Interviewer: The binder covers a mostly helical face of a tail assembly chaperone, with a hydrophobic stretch between a loop and an acidic patch.

The target sequence is MANVNFDFNKVKRSFMTVTLKDNRRIVVKMPMKKTFEKLTALQEIDTESMTAEDAMDTMGGLCAEILSNNMTRERVTVQEITENYDIEEMEALIDAYMEFAGGVKNDPN

The starting binder, a 67-residue minibinder, is ENYAAIIAIIEIARRLLRNLLRRIREKGGGDDEDSKEYESLLESMLKRQESKLEKYRAKLKEEEENQ

Predicted structure:
């Protein structure tokens, strides 16, 4: 009978490294159940009644939530995103995260 | 496995972009060149998110058929 040793601490983990404009390096983790819960709560927001400022803050909040799910438990605030990044940069981060979370890139796991 | 969550993210992003686009148009149409550029940017971003939404919905359907 062959012995099988499986160690969760040695499982190769996927992560997404983001270098912020201030050169902080954020190592973003795959979404977890609590990440999904936070994201699904956003679906309940009434976006049609929002001002443009509220919509921009909500977009920045999505980015901040993505970045705050990281390996070092570093917090990224909505304010630092909305003050330093434009809508195109926010979209680029969201798109990168979607590709990472969906496994669209051919990254063997 | 993660496609449903990704679709939810895209749907939120799409709805936010649509709101921003609507608000820019309501703010007087933006006669200046910067407002028109911003409107064009939002339109292109929205089109890209709609395309990605279709892509991930197709992936979710494919995943469900392979179970």

How do they fit together?

Designer: The binder's first helix lies along the hydrophobic stretch and reaches the loop, while its second faces the acidic patch. All structures here are computed, and each effect on binding is a judgment drawn from a predicted interface, not a measurement.

Interviewer: Every substitution is in the binder, and each mutant is compared with the baseline, the best design so far. What does p.Leu20Gly/p.Met45Val/p.Arg48Ser do?

Designer: Predicted binding is much weaker, with no reliable placement on the target. In the baseline, Leu20 rests on target Ala52, Ala55 and Met56, Met45 lies against target Ile87, Glu88 and Glu91, and Arg48 pairs with Glu91. Shortening all three plausibly costs both packing and charge attraction.

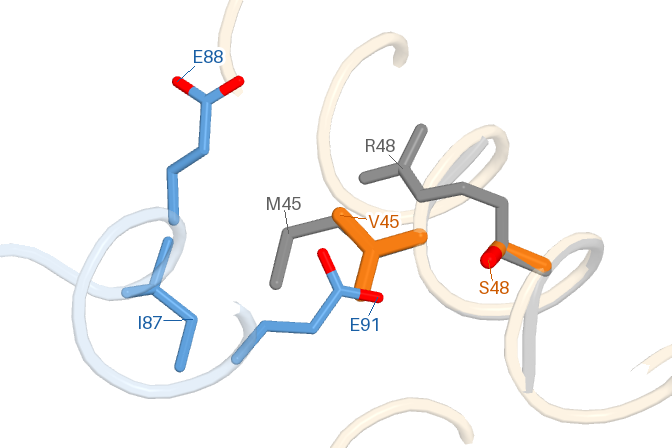
Substitutions p.Met45Val/p.Arg48Ser, overlaid on the baseline pose near target Ile87, Glu88 and Glu91, with old side chains gray, new ones orange and target residues blue. The close-ups each come from a single predicted structure, whose polar contacts are dashed; the description keeps to bonds found in a majority of the models.

Interviewer: And p.Tyr56Pro alone?

Designer: It ranks far lower, and its position is uncertain. Tyr56 hydrogen-bonds to the backbone of target Met98 and touches Val104. Proline cannot make that bond and may also distort the second helix.

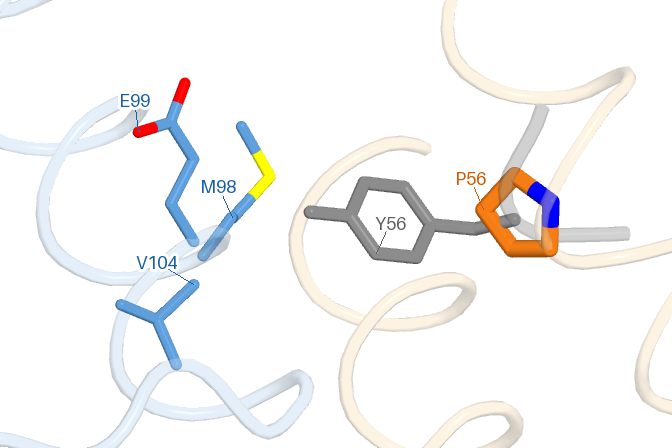
Substitution p.Tyr56Pro beside target Met98, Glu99 and Val104.

Interviewer: What about p.Ile6Pro/p.Met45Leu/p.Lys55Glu?

Designer: Predicted affinity is lower, without a dependable pose. Ile6 sits against target Met98, Ala101 and Gly102, so a helix-breaking proline there is a suspect. Lys55 has no steady partner, though glutamate brings negative charge toward an acidic surface. The conservative Leu45 cannot be judged separately.

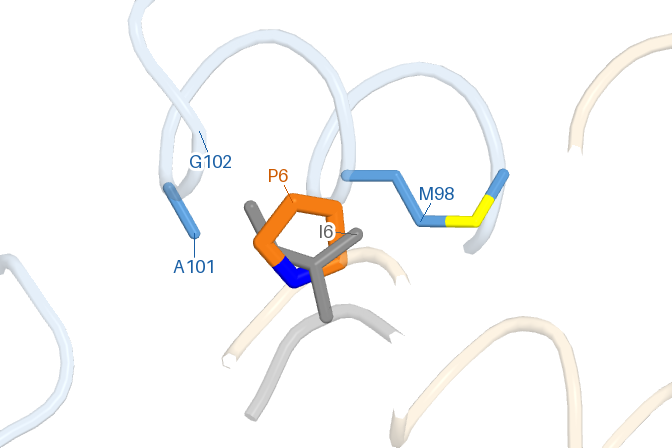
Substitution p.Ile6Pro beside target Met98, Ala101 and Gly102.

Interviewer: How does p.Arg15Gln/p.Met45Lys/p.Tyr56Phe fare?

Designer: The predicted effect is strongly negative, and the binder finds no clear position. Arg15 hydrogen-bonds to target Thr47 and the backbone of Gln43 and Ile45, which glutamine may be too short to span. Phe56 lacks tyrosine's hydroxyl, and Lys45 puts a charge where methionine meets target Ile87.

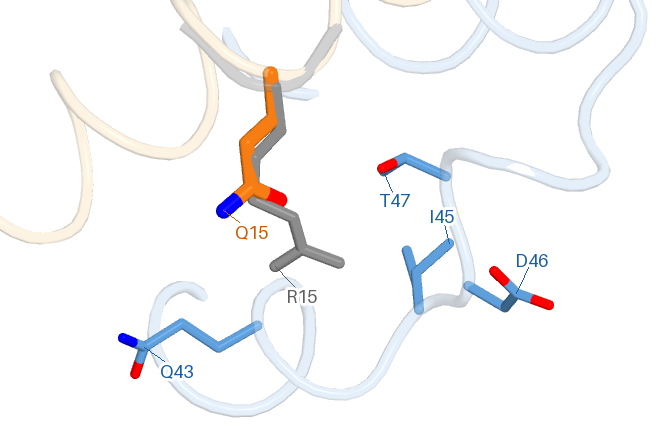
Substitution p.Arg15Gln, overlaid on the baseline pose near target Gln43, Ile45 and Thr47.

Interviewer: What happens with p.Tyr3Gln/p.Ile9Val/p.Ala13Tyr?

Designer: This mutant ranks lower, with its docking unresolved. Tyr3 touches target Gly102, Ile9 nestles among target Leu39, Leu62, Tyr97 and Met98, and Ala13 only grazes target Met59. Valine may underfill its site, while tyrosine may crowd the space at 13.

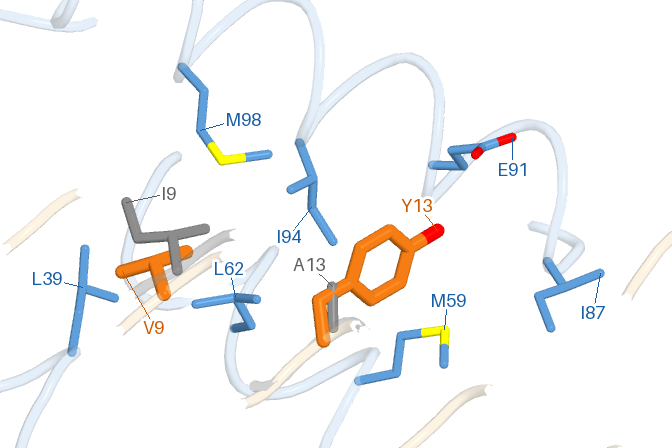
Substitutions p.Ile9Val/p.Ala13Tyr among target Leu39, Met59, Leu62, Ile94 and Met98.

Interviewer: And p.Arg15Asn/p.Leu16Asn/p.Gln49Met?

Designer: Binding is predicted to be weaker, and no trustworthy arrangement emerges. Leu16 fits among target Met50, Ala55, Thr58 and Met59, a largely nonpolar site that probably suits asparagine poorly. Asn15 also lacks arginine's reach, and Met49 cannot reproduce glutamine's hydrogen bonds to target Glu91 and Asp95.

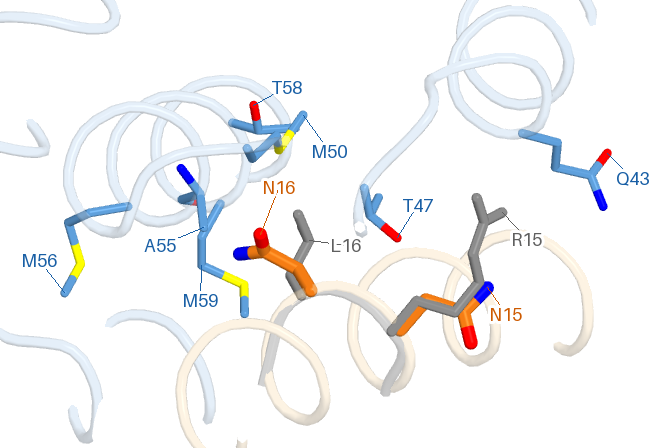
Substitutions p.Arg15Asn/p.Leu16Asn, overlaid on the baseline pose near target Gln43, Thr47, Met50 and Met59.

Interviewer: Where does p.Arg15Leu/p.Asn19Trp/p.Met45His land?

Designer: It ranks far lower, with no convincing pose. Leu15 has no polar tip for the target loop. Asn19 bonds to the backbone of target Thr47 and Met50 beside Ala55, where tryptophan may be too bulky. His45 alters the contact with target Ile87 too, so the cause stays open.

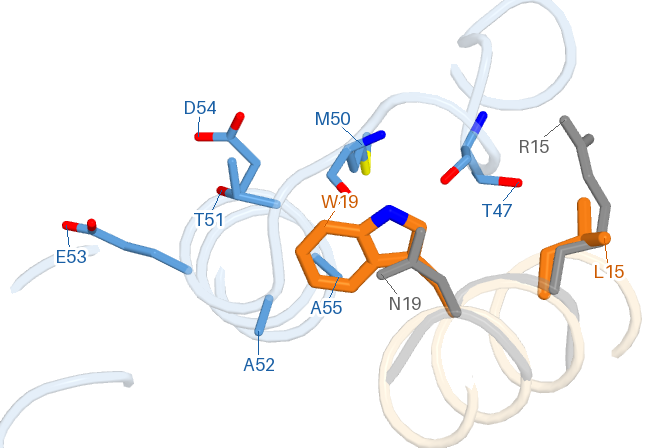
Substitutions p.Arg15Leu/p.Asn19Trp, overlaid on the baseline pose near target Thr47, Met50 and Ala55.

Interviewer: What does p.Ala8Thr do by itself?

Designer: Predicted affinity is essentially unchanged. Alanine just brushes target Gln43, whereas threonine contacts both Gln43 and Leu39. Binder Ala13 gains contact with target Met59, but binder Ala5 loses target Phe36, so the changes may cancel. The starting design remains the baseline.

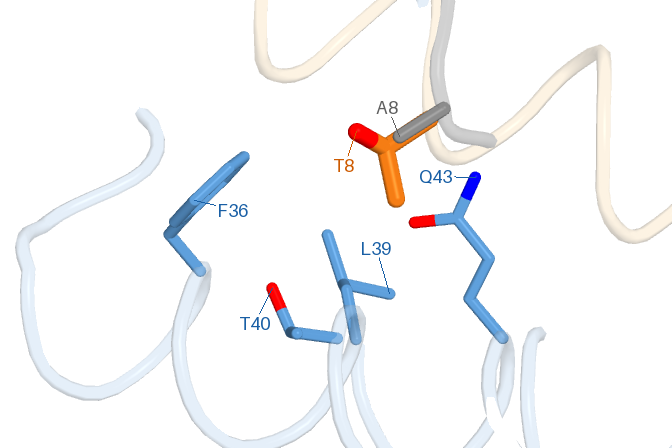
Substitution p.Ala8Thr beside target Phe36, Leu39, Thr40 and Gln43.

Interviewer: How about p.Ala5Val/p.Ile9Arg/p.Leu42Val?

Designer: Predicted binding is far weaker, and the placement is unreliable. Arg9 would push a charge into the hydrophobic site around target Leu39 and Met98, the likeliest problem. Still, Val5 adds bulk against target Phe36, and Val42 replaces a leucine that skims target Ile87.

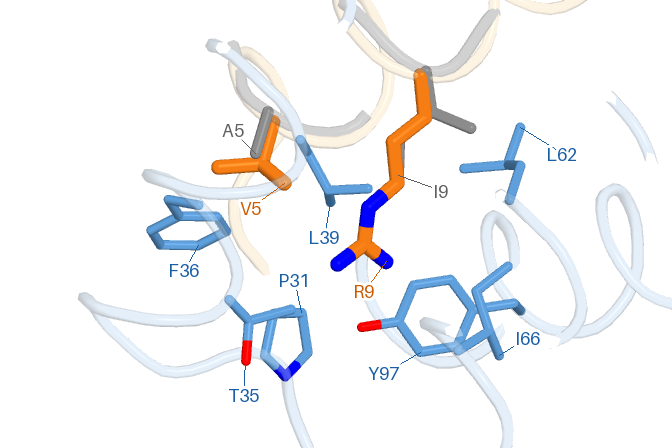
Substitutions p.Ala5Val/p.Ile9Arg, overlaid on the baseline pose near target Phe36, Leu39, Leu62 and Tyr97.

Interviewer: What comes of p.Leu17Phe/p.Asn19Val/p.Met45Leu?

Designer: Predicted binding is stronger, and this becomes the baseline. Phe17 keeps target Met59 and trades Ile87 for Glu91. Val19 gives up backbone hydrogen bonds to lie against target Thr47, Met50 and Ala55. Leu45 retains target Ile87 and Glu91 but leaves Glu88. Binder Asn2 and Ile9 also reach target Phe36, though Ile9 loses Tyr97. A snugger nonpolar fit may explain the gain, but no single substitution can claim it.

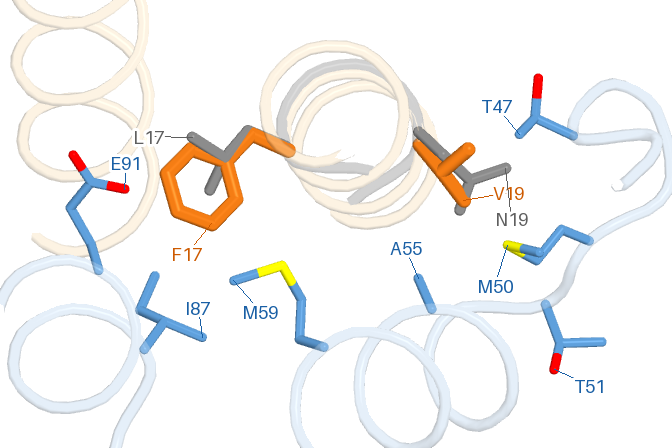
Substitutions p.Leu17Phe/p.Asn19Val near target Thr47, Met50, Ala55, Met59, Ile87 and Glu91.

Interviewer: On that background, what does p.Ala13Val do?

Designer: Predicted affinity is much higher, so it is carried forward. Where alanine hardly reaches target Met59, valine sits against both Met59 and Ile94. Binder Phe17 and Leu20 pick up target Ile87 as Tyr38 and Leu41 release it, and Ile9 loses target Leu62. Valine apparently fills a small hydrophobic gap, one that the earlier tyrosine may have overfilled.

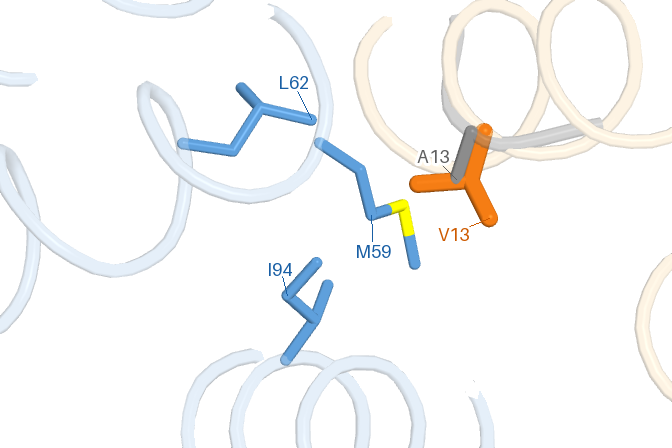
Substitution p.Ala13Val beside target Met59, Leu62 and Ile94.

Interviewer: And p.Leu45Lys/p.Lys55Arg/p.Tyr56Phe?

Designer: The predicted effect is negative. Lys45 forms salt bridges with target Glu88 and Glu91 but abandons Ile87, and binder Lys52 loses its bridge to Glu91. Arg55 preserves the pairing Lys55 now has with target Glu99, and position 56 stays marginal. The new bridges may not repay the lost hydrophobic contact.

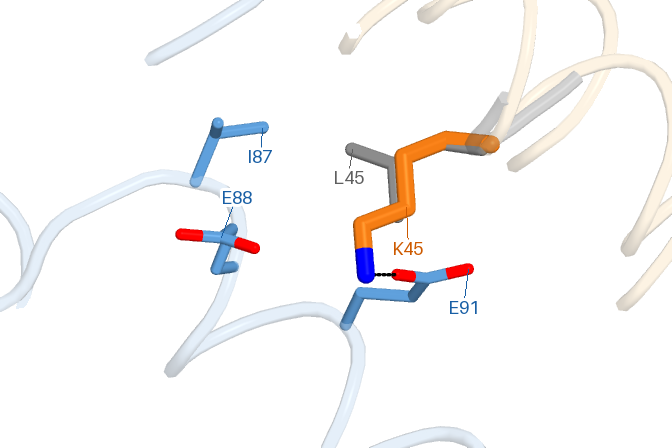
Substitution p.Leu45Lys beside target Ile87, Glu88 and Glu91.

Interviewer: What about p.Glu1Ser/p.Ala8Thr/p.Ser51Asp?

Designer: It ranks higher and becomes the baseline. Positions 1 and 51 have no steady target contact before or after, and Thr8 touches target Thr40 and Gln43, as alanine already does in this background. Binder Ile9 gains target Thr40. These contacts explain little, especially as Thr8 alone made no difference earlier.

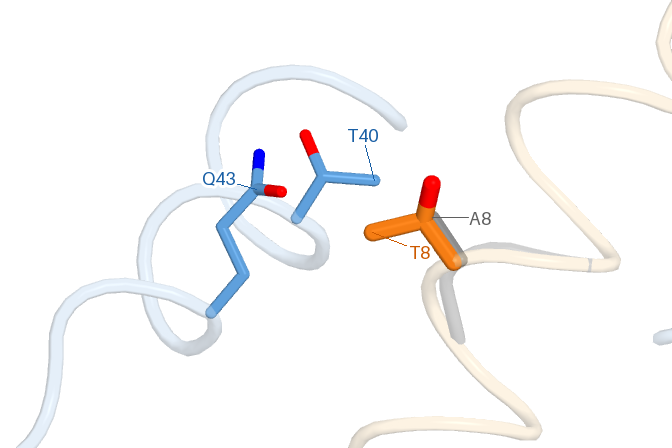
Substitution p.Ala8Thr beside target Thr40 and Gln43.

Interviewer: How does p.Tyr3Phe/p.Ile6Val/p.Arg15Lys compare?

Designer: Predicted affinity is lower. Phe3, like tyrosine, only skims target Gly102, and Val6 keeps target Met98 and Ala101. Lys15 holds target Thr47 and the Gln43 backbone but drops the bond to Ile45, perhaps because it lacks arginine's branched tip. The first helix also shifts its contacts, with Asn2 and Ile9 losing target Phe36 while Ile9 regains Tyr97.

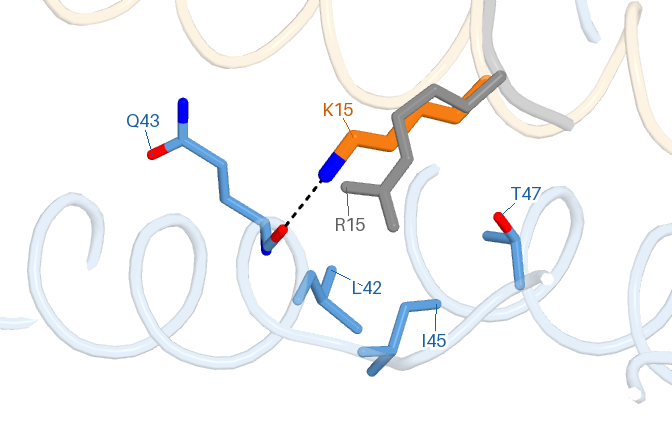
Substitution p.Arg15Lys beside target Leu42, Gln43, Ile45 and Thr47.

Interviewer: And p.Tyr3Pro/p.Lys52Glu/p.Lys55Leu?

Designer: Predicted binding is weaker. Lys52 bridges to target Glu91 and Asp95, whereas Glu52 faces them with like charge, though it bonds to target Asn106. Leu55 exchanges the salt bridge with target Glu99 for contact with Val104, and Pro3 has no lasting partner. Poorer charge matching is a reasonable explanation.

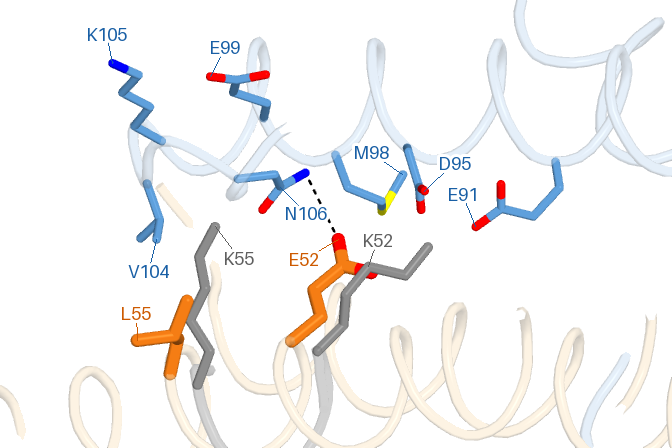
Substitutions p.Lys52Glu/p.Lys55Leu near target Glu91, Asp95, Glu99, Val104 and Asn106.

Interviewer: What does p.Phe17Arg/p.Arg22Tyr/p.Leu42Val do?

Designer: The mutant ranks much lower. Arg17 gains a salt bridge with target Glu91 but leaves Met59 and Ile87, while binder Gln49 loses its bond to Glu91. Tyr22 forfeits arginine's hydrogen bonds to the backbone of target Thr47 and Glu48, and position 42 has no steady contact either way. Again, a new bridge seems not to cover the losses.

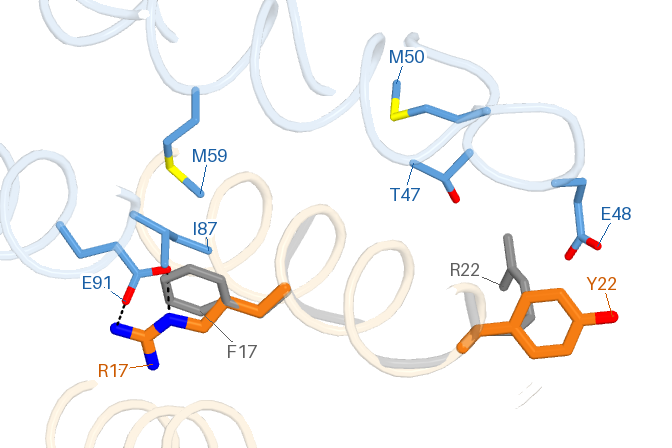
Substitutions p.Phe17Arg/p.Arg22Tyr near target Thr47, Glu48, Met59, Ile87 and Glu91.

Interviewer: And p.Ile9Asp/p.Leu16Glu/p.Leu41Ala?

Designer: The predicted effect is heavily negative, leaving no credible pose. Ile9 contacts target Phe36, Leu39, Thr40 and Met98, and Leu16 sits by target Met50 and Met59. Burying acids at either site is probably costly. Ala41 also shortens a side chain that touches target Glu88.

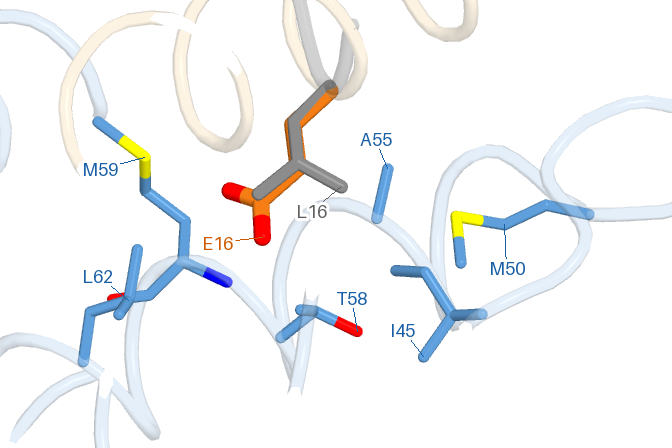
Substitution p.Leu16Glu, overlaid on the baseline pose near target Met50, Ala55, Thr58 and Met59.

Interviewer: Which design comes out best overall?

Designer: The one carrying p.Glu1Ser/p.Ala8Thr/p.Ala13Val/p.Leu17Phe/p.Asn19Val/p.Met45Leu/p.Ser51Asp. It ranks far higher than the start, with a confidently predicted interface.

Its sequence is SNYAAIITIIEIVRRLFRVLLRRIREKGGGDDEDSKEYESLLESLLKRQEDKLEKYRAKLKEEEENQ

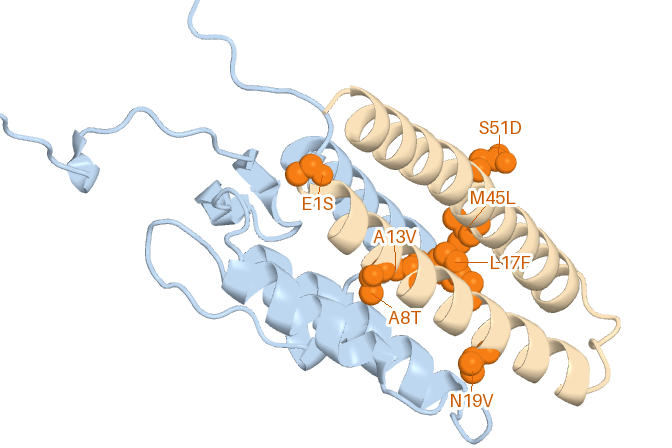
The whole final complex, with the target pale blue, the binder pale orange and side chains that differ from the start as orange spheres.

Interviewer: So what does this target want from a binder?

Designer: The predictions favor a hydrophobic stripe on the first helix, formed by Ile6, Ile9, Ile12, Val13, Leu16, Phe17, Val19 and Leu20. The clearest single gain is valine at 13, against target Met59 and Ile94. Beside the stripe, they favor arginines at 15, 22 and 23 bonding to the backbone in and near the target loop. On the second helix, they favor Leu45 against target Ile87, with Arg48, Gln49, Lys52 and Lys55 meeting target Glu91, Asp95 and Glu99.

They disfavor helical prolines, polar or charged residues at 9, 16 and 17, replacing Arg15, and an acid at 52. Most of these warnings come from combined substitutions, so they are inferences, but the pattern is to keep the center nonpolar and place positive charge along its edges.